# Side-chain replacements in a nanobody against a bacterial response regulator

The target was a bacterial response regulator, possibly a single domain of it: MEKKAKILVIDDDPDVTEATTIILEAQGYEVITAHDGIEGLQKIKEEVPDLIILDLLMPRLDGFGVVRELKENPRYAKYDDIPILILTAVREDASRRRYELETGLEMDVDDYVEKPTPPEELLHRVAKLLGKKKGG

The binder began as this nanobody, numbered sequentially along its chain: DVQLVESGGGLVQPGGSLRLSCVASGFTFSSYDMGWVRQAPGKGLEWVSEIWTDGETAYADSVKGRFAISRDNAKNTLYLQMNRLKPEDTAVYYCARGELYIGYIEYAGQGTQVTVSS

Modelled complex:
Amino acid sequence: MEKKAKILVIDDDPDVTEATTIILEAQGYEVITAHDGIEGLQKIKEEVPDLIILDLLMPRLDGFGVVRELKENPRYAKYDDIPILILTAVREDASRRRYELETGLEMDVDDYVEKPTPPEELLHRVAKLLGKKKGG
Amino acid sequence: DVQLVESGGGLVQPGGSLRLSCVASGFTFSSYDMGWVRQAPGKGLEWVSEIWTDGETAYADSVKGRFAISRDNAKNTLYLQMNRLKPEDTAVYYCARGELYIGYIEYAGQGTQVTVSS
């Protein structure tokens, strides 16, 4: 059974998307990329990925905006069970404070990884999140 | 280039009705969620309503039950039927494309004025 999980990588840095794609494809994952939050949200609707890897600092709609849409907007309610792994240079405590200040809510993401991270650590966290989603 | 052109605004008494139209061009209209935002005098933009590509709709609490959004994909046209209008509905109404719920507007038209006054 040759079933591949589909992973969407949303990051405006082409070096990051290229490197992440290489790491993930080497493990047999199907990788879709988006370079900002608008493209990312469109790709979520079009591709319905099994996992989202999301950078926070991007032009136009940033990653905080993507999380707000996915968790607060009824338009995206049917995608609520897709796990979100934050992969970003921003410190986790700062990001959570910013999100809470702007929205009054906790940032509801499934994992948070600060860049840079070793490839094997990223792969471990990805596999862990995909294992939880496949519980059915 | 993307263009959105609103029409149908005007002066109306409280309790009256208006129907706004928005003709879209420069993109595949049927592939995008579309909506309305408004700006009352001296205020910021307020999200009003959105209609999705699958035809489902959402409304701000302030207009639920009074406003009805619709689209005609064959005519590249978005509509807003506004009933039981109140003075607080007075605003410039903009047809828009974007992530409107969180205030991100990718494109909007020039707007059409709606004035509700007795």

Every structure and verdict here came from computation, not from an assay.

1. We begin with Y104I. In the starting design, our first incumbent, the binder's Tyr104 lay against the target's Ile38 and Arg60. The predicted verdict was that the replacement destabilized binding. The variant could not be placed reliably on the target, which suggested that, in this setting, the shorter isoleucine could not stand in for the ring.

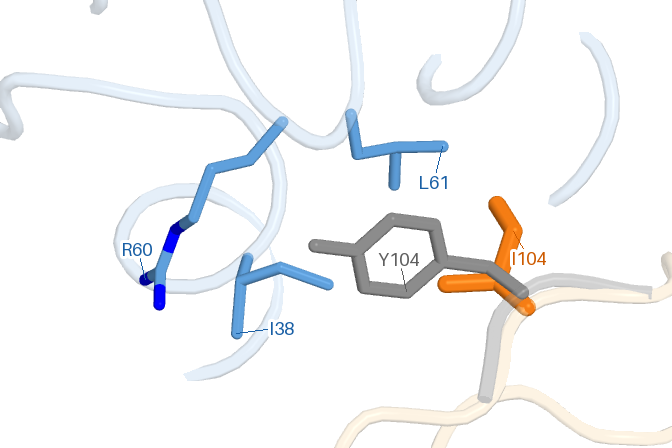
Y104I overlaid on the incumbent's pose, with the old side chain gray, the new one orange, and the target's Ile38, Arg60 and Leu61 blue. Throughout, dashed lines are the polar contacts of just the one model drawn; the text goes by what most predictions agree on, which may be fewer bonds.

2. D33Q replaced the binder's Asp33, which formed salt bridges with the target's Lys45 and Arg75 and also rested against that arginine. The binder bearing it was predicted to stick less well than the incumbent. No dependable pose emerged. Glutamine can make hydrogen bonds, but it lacks the negative charge that probably suited these basic neighbors.

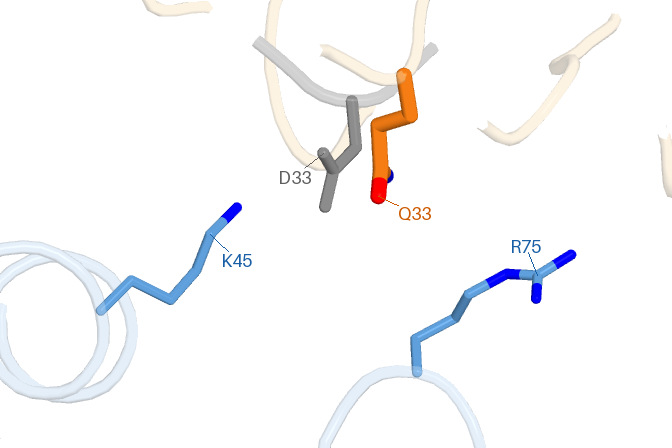
D33Q with the target's Lys45 and Arg75.

3. Now take Y101W+E106D. The binder's Tyr101 touched the target's Glu72, Asn73 and Pro74, where a helix gave way to a loop, and its Glu106 touched the target's Ile38. So changed, the binder was expected to bind less readily. Its placement was uncertain, and either the bulkier ring or the shorter acid could have been responsible.

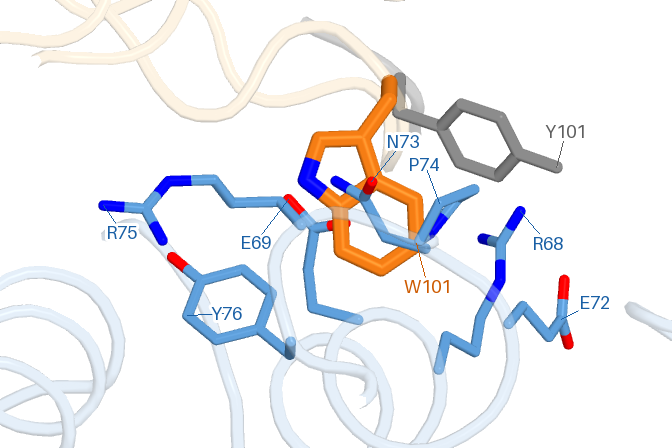
Y101W overlaid on the incumbent's pose, with the target's Arg68, Glu69, Glu72, Asn73, Pro74, Arg75 and Tyr76.

4. The next variant was E99Y+Y104L. The binder's Glu99 contacted the target's Ile38, Leu41 and Tyr76, hydrogen-bonded to that tyrosine, and sat near the like-charged Glu69. Its Tyr104 met the target's Ile38 and Arg60. With this pair, the modelled binder held the target less firmly, and it had no trustworthy pose. Any relief of charge repulsion apparently failed to offset what the replacements together gave up.

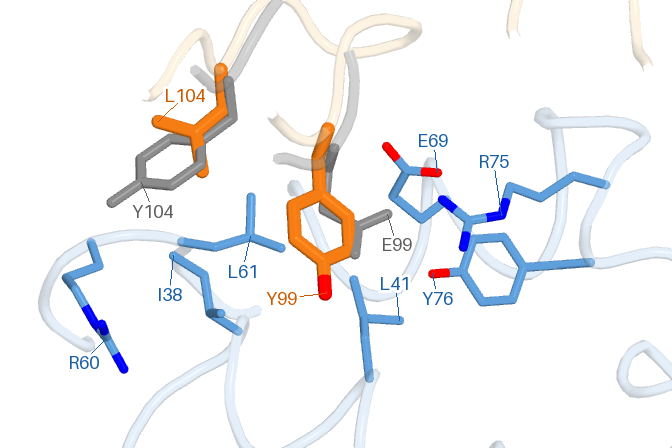
E99Y+Y104L among the target's Ile38, Leu41, Arg60, Leu61, Glu69, Arg75 and Tyr76.

5. D33Y put an aromatic ring where the binder's aspartate had paired with the target's Lys45 and Arg75. Taken on its own, it appeared in the prediction to disfavor binding. The new contacts could not be read with confidence. Tyrosine can stack against arginine, but here that seemed a poor substitute for a compact acid.

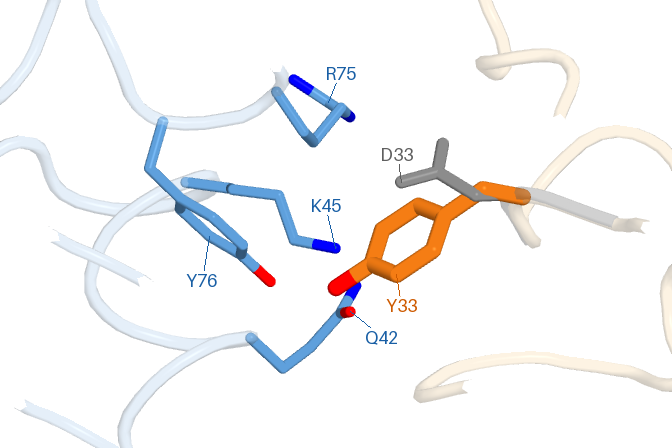
D33Y overlaid on the incumbent's pose, with the target's Gln42, Lys45, Arg75 and Tyr76.

6. D54E+I102S was also made from the starting design. The binder's Asp54 had no consistent partner, while its Ile102 lay against the target's Leu61, Gly65, Arg68 and Glu69. Given both replacements, the binder was predicted to bind better, and it became the incumbent. Glu54 formed salt bridges with the target's Arg75 and Lys78, and Ser102 hydrogen-bonded to the target's Glu69. Elsewhere, the target's Gln42 gained a backbone hydrogen bond from the binder's Ser31 and a contact with its Tyr32, while the binder's Trp52 left the target's Pro74. A longer acid and a polar partner for Glu69 both made chemical sense, but this variant could not divide the credit.

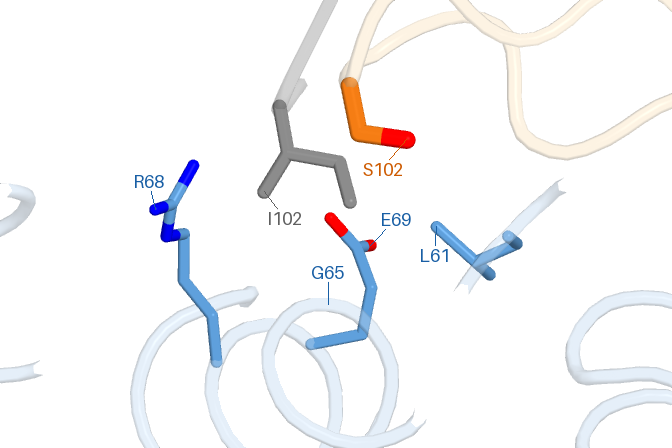
I102S with the target's Leu61, Gly65, Arg68 and Glu69.

7. Y32T exchanged the binder's Tyr32, now resting on the target's helical Gln42, for threonine. The computed verdict was that this destabilized binding. No convincing arrangement of the complex appeared. Threonine kept a hydroxyl, but probably offered too little reach and surface to cover the glutamine.

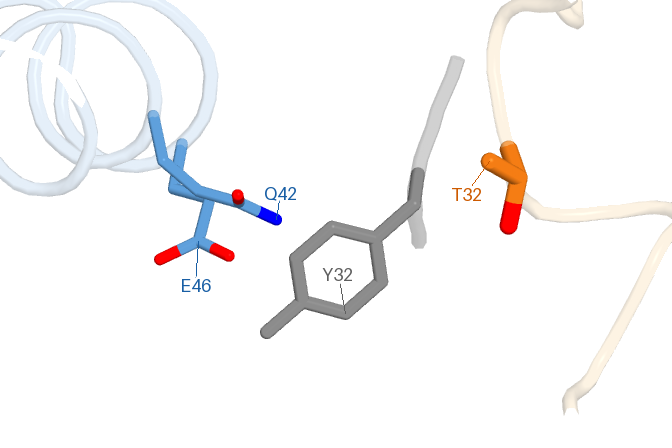
Y32T with the target's Gln42 and Glu46.

8. Y104I then returned, on the binder carrying Glu54 and Ser102. Its Tyr104 still touched the target's Ile38 and Arg60. This variant was predicted to stick better than the incumbent and took its place. Ile104 settled against the target's Leu61, and the binder's Glu99 lost contact with the target's Ile38. Notice that the same replacement had lost in the first variant. Perhaps removing the binder's Ile102 had freed Leu61 for another hydrophobic partner.

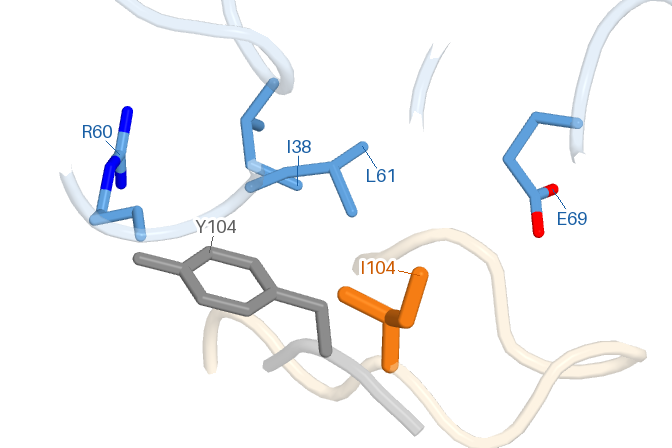
Y104I with the target's Ile38, Arg60, Leu61 and Glu69.

9. I104R put a long, positive side chain where the binder's isoleucine met the target's Leu61. The binder was now expected to bind less readily. Yet Arg104 kept the Leu61 contact and added a salt bridge to the target's Glu69, so the contacts alone did not explain the loss. The cost of ordering arginine and stripping away its water may have outweighed the charge pairing.

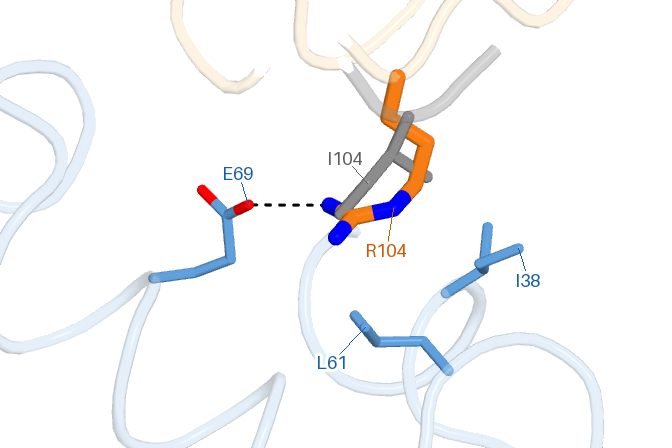
I104R with the target's Ile38, Leu61 and Glu69.

10. Consider Y101F+I104L. The binder's Tyr101 lay on the target's loop residues Asn73 and Pro74, and its Ile104 on the target's Leu61. With these replacements, the modelled binder held the target less firmly. Leu104 still reached Leu61, but Phe101 only grazed Asn73 and no longer met Pro74. That pointed toward the missing hydroxyl, although leucine's different branching could also have mattered.

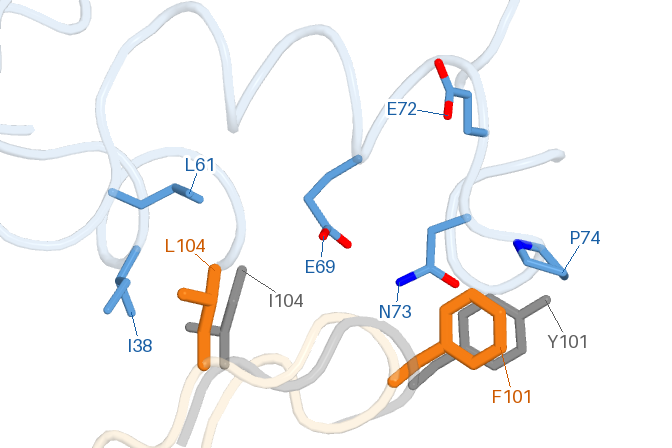
Y101F+I104L among the target's Ile38, Leu61, Glu69, Glu72, Asn73 and Pro74.

11. E54D restored the original aspartate where the binder's Glu54 bridged the target's Arg75 and Lys78. By itself, it appeared to disfavor binding in the computed complex. Asp54 kept the salt bridge to Lys78 but lost the one to Arg75. This isolated part of the sixth variant: with charge unchanged, glutamate's extra methylene probably supplied useful reach.

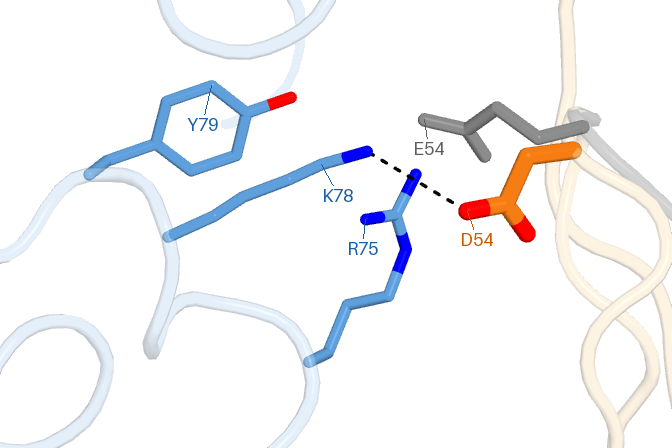
E54D with the target's Arg75, Lys78 and Tyr79.

12. D33I swapped the binder's Asp33, still paired with the target's Lys45 and Arg75, for a branched hydrocarbon. Given this replacement, the binder was predicted to bind far worse, and its position on the target was unresolved. Isoleucine presumably left those positive charges without their shared partner.

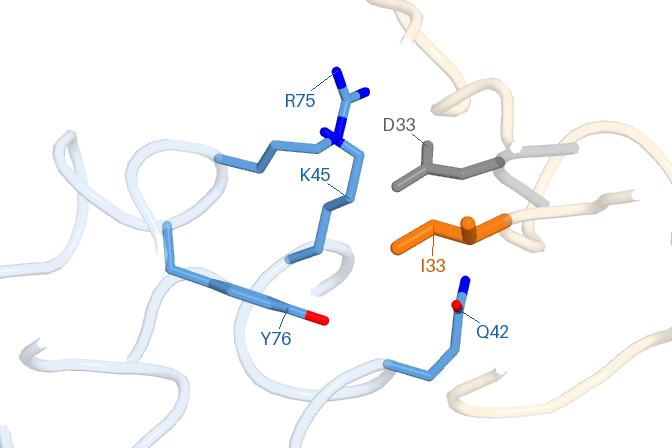
D33I with the target's Gln42, Lys45, Arg75 and Tyr76.

13. Next came Y32T+E99M. The binder's Tyr32 covered the target's Gln42. Its Glu99 touched the target's Leu41, both contacted and hydrogen-bonded to Tyr76, and by now formed a salt bridge with Lys45, while remaining close to Glu69. The predicted verdict was a large destabilization, with no reliable pose. Methionine could not reproduce the acid's polar interactions, but Y32T had already lost alone, so methionine's share remained unknown.

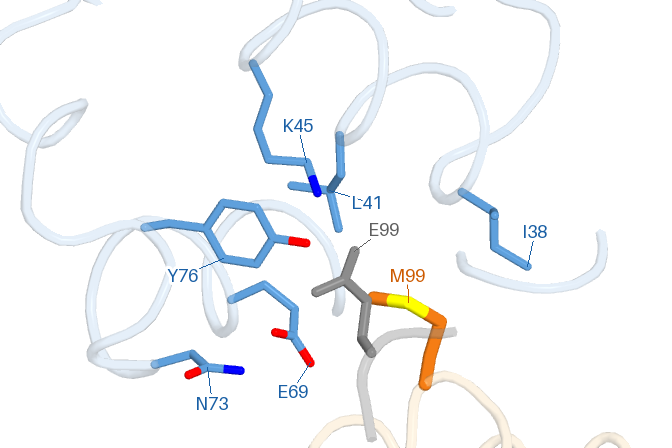
E99M with the target's Ile38, Leu41, Lys45, Glu69, Asn73 and Tyr76.

14. D33Q was tried again on the current incumbent, whose Asp33 retained its salt bridges to the target's Lys45 and Arg75. The binder bearing it was predicted to stick far worse and could not be positioned with confidence. Polar, aromatic and aliphatic substitutes had now all lost here, suggesting a need for the charge, and perhaps for aspartate's small size too.

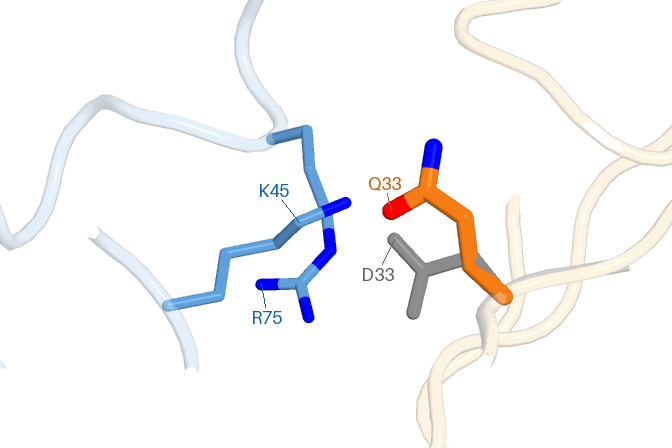
D33Q overlaid on the incumbent's pose, with the target's Lys45 and Arg75.

15. G103L added a side chain at the binder's Gly103, which made no lasting contact with the target. The binder was now expected to bind more readily, and this variant became the incumbent. Leu103 found no regular partner on the target either, so contacts did not explain the gain. It may have restricted the flexibility of the loop carrying Ser102 and Ile104.

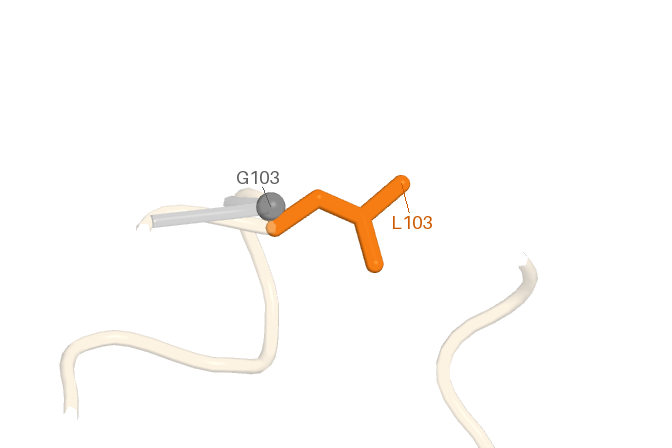
G103L, with no target residue near enough to be drawn.

16. T53F replaced the binder's Thr53, which only brushed the target's Arg75. With it, the modelled binder held the target more firmly, and the replacement was kept. Phe53 lay against the target's Lys45. A lysine offers a run of methylenes as well as a charge, and the ring plausibly made use of that surface while the binder's Asp33 and Glu99 kept their salt bridges to it.

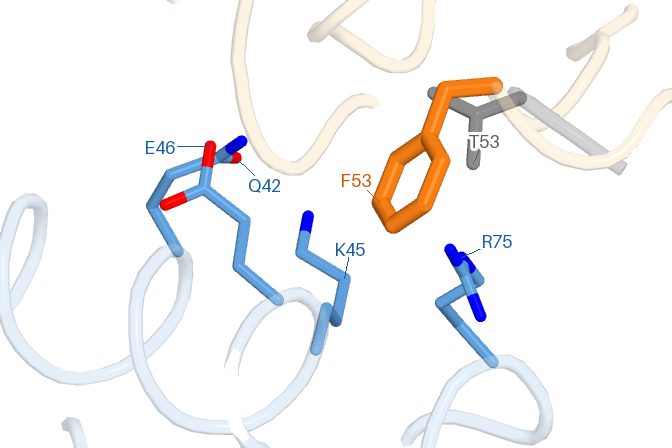
T53F with the target's Gln42, Lys45, Glu46 and Arg75.

The best design overall carried T53F+E54 from D54E, together with I102S+G103L+Y104I. It was predicted to bind far better than the starting nanobody, and its interface was modelled with confidence.

Its sequence was: DVQLVESGGGLVQPGGSLRLSCVASGFTFSSYDMGWVRQAPGKGLEWVSEIWFEGETAYADSVKGRFAISRDNAKNTLYLQMNRLKPEDTAVYYCARGELYSLIIEYAGQGTQVTVSS

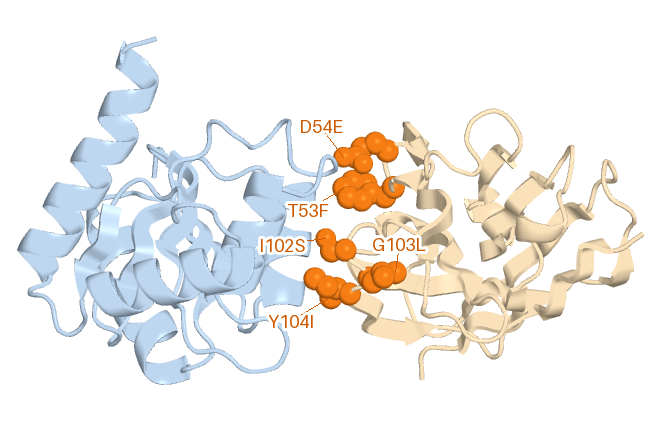
The whole final complex, with the target pale blue, the binder pale orange, and the side chains that differ from the start as orange spheres.

So what did this target want? The predictions most clearly favored acids facing its basic patch: the binder's Asp33 for Lys45 and Arg75, and the longer Glu54 for Arg75 and Lys78. The binder's Glu99 also engaged the target's Lys45, Leu41 and Tyr76, although it was never replaced alone.

Around those charges, the favored binder set aromatic rings, with Tyr32 on the target's Gln42 and Phe53 on its Lys45. The binder's Tyr101, on Asn73 and Pro74, was changed only in pairs, and its Trp52, on Arg75, went untested. In the binder's loop, the predictions favored leucine over glycine at 103 and, once Glu54 and Ser102 were present, isoleucine at 104. That isoleucine first met the target's Leu61, but in the final complex it rested on the target's Glu69, which was also Ser102's hydrogen-bond partner.

The predictions argued against neutralizing binder position 33, shortening the acid at 54, trading the ring at 32 for threonine, or placing arginine at 104, even though it brought a new salt bridge.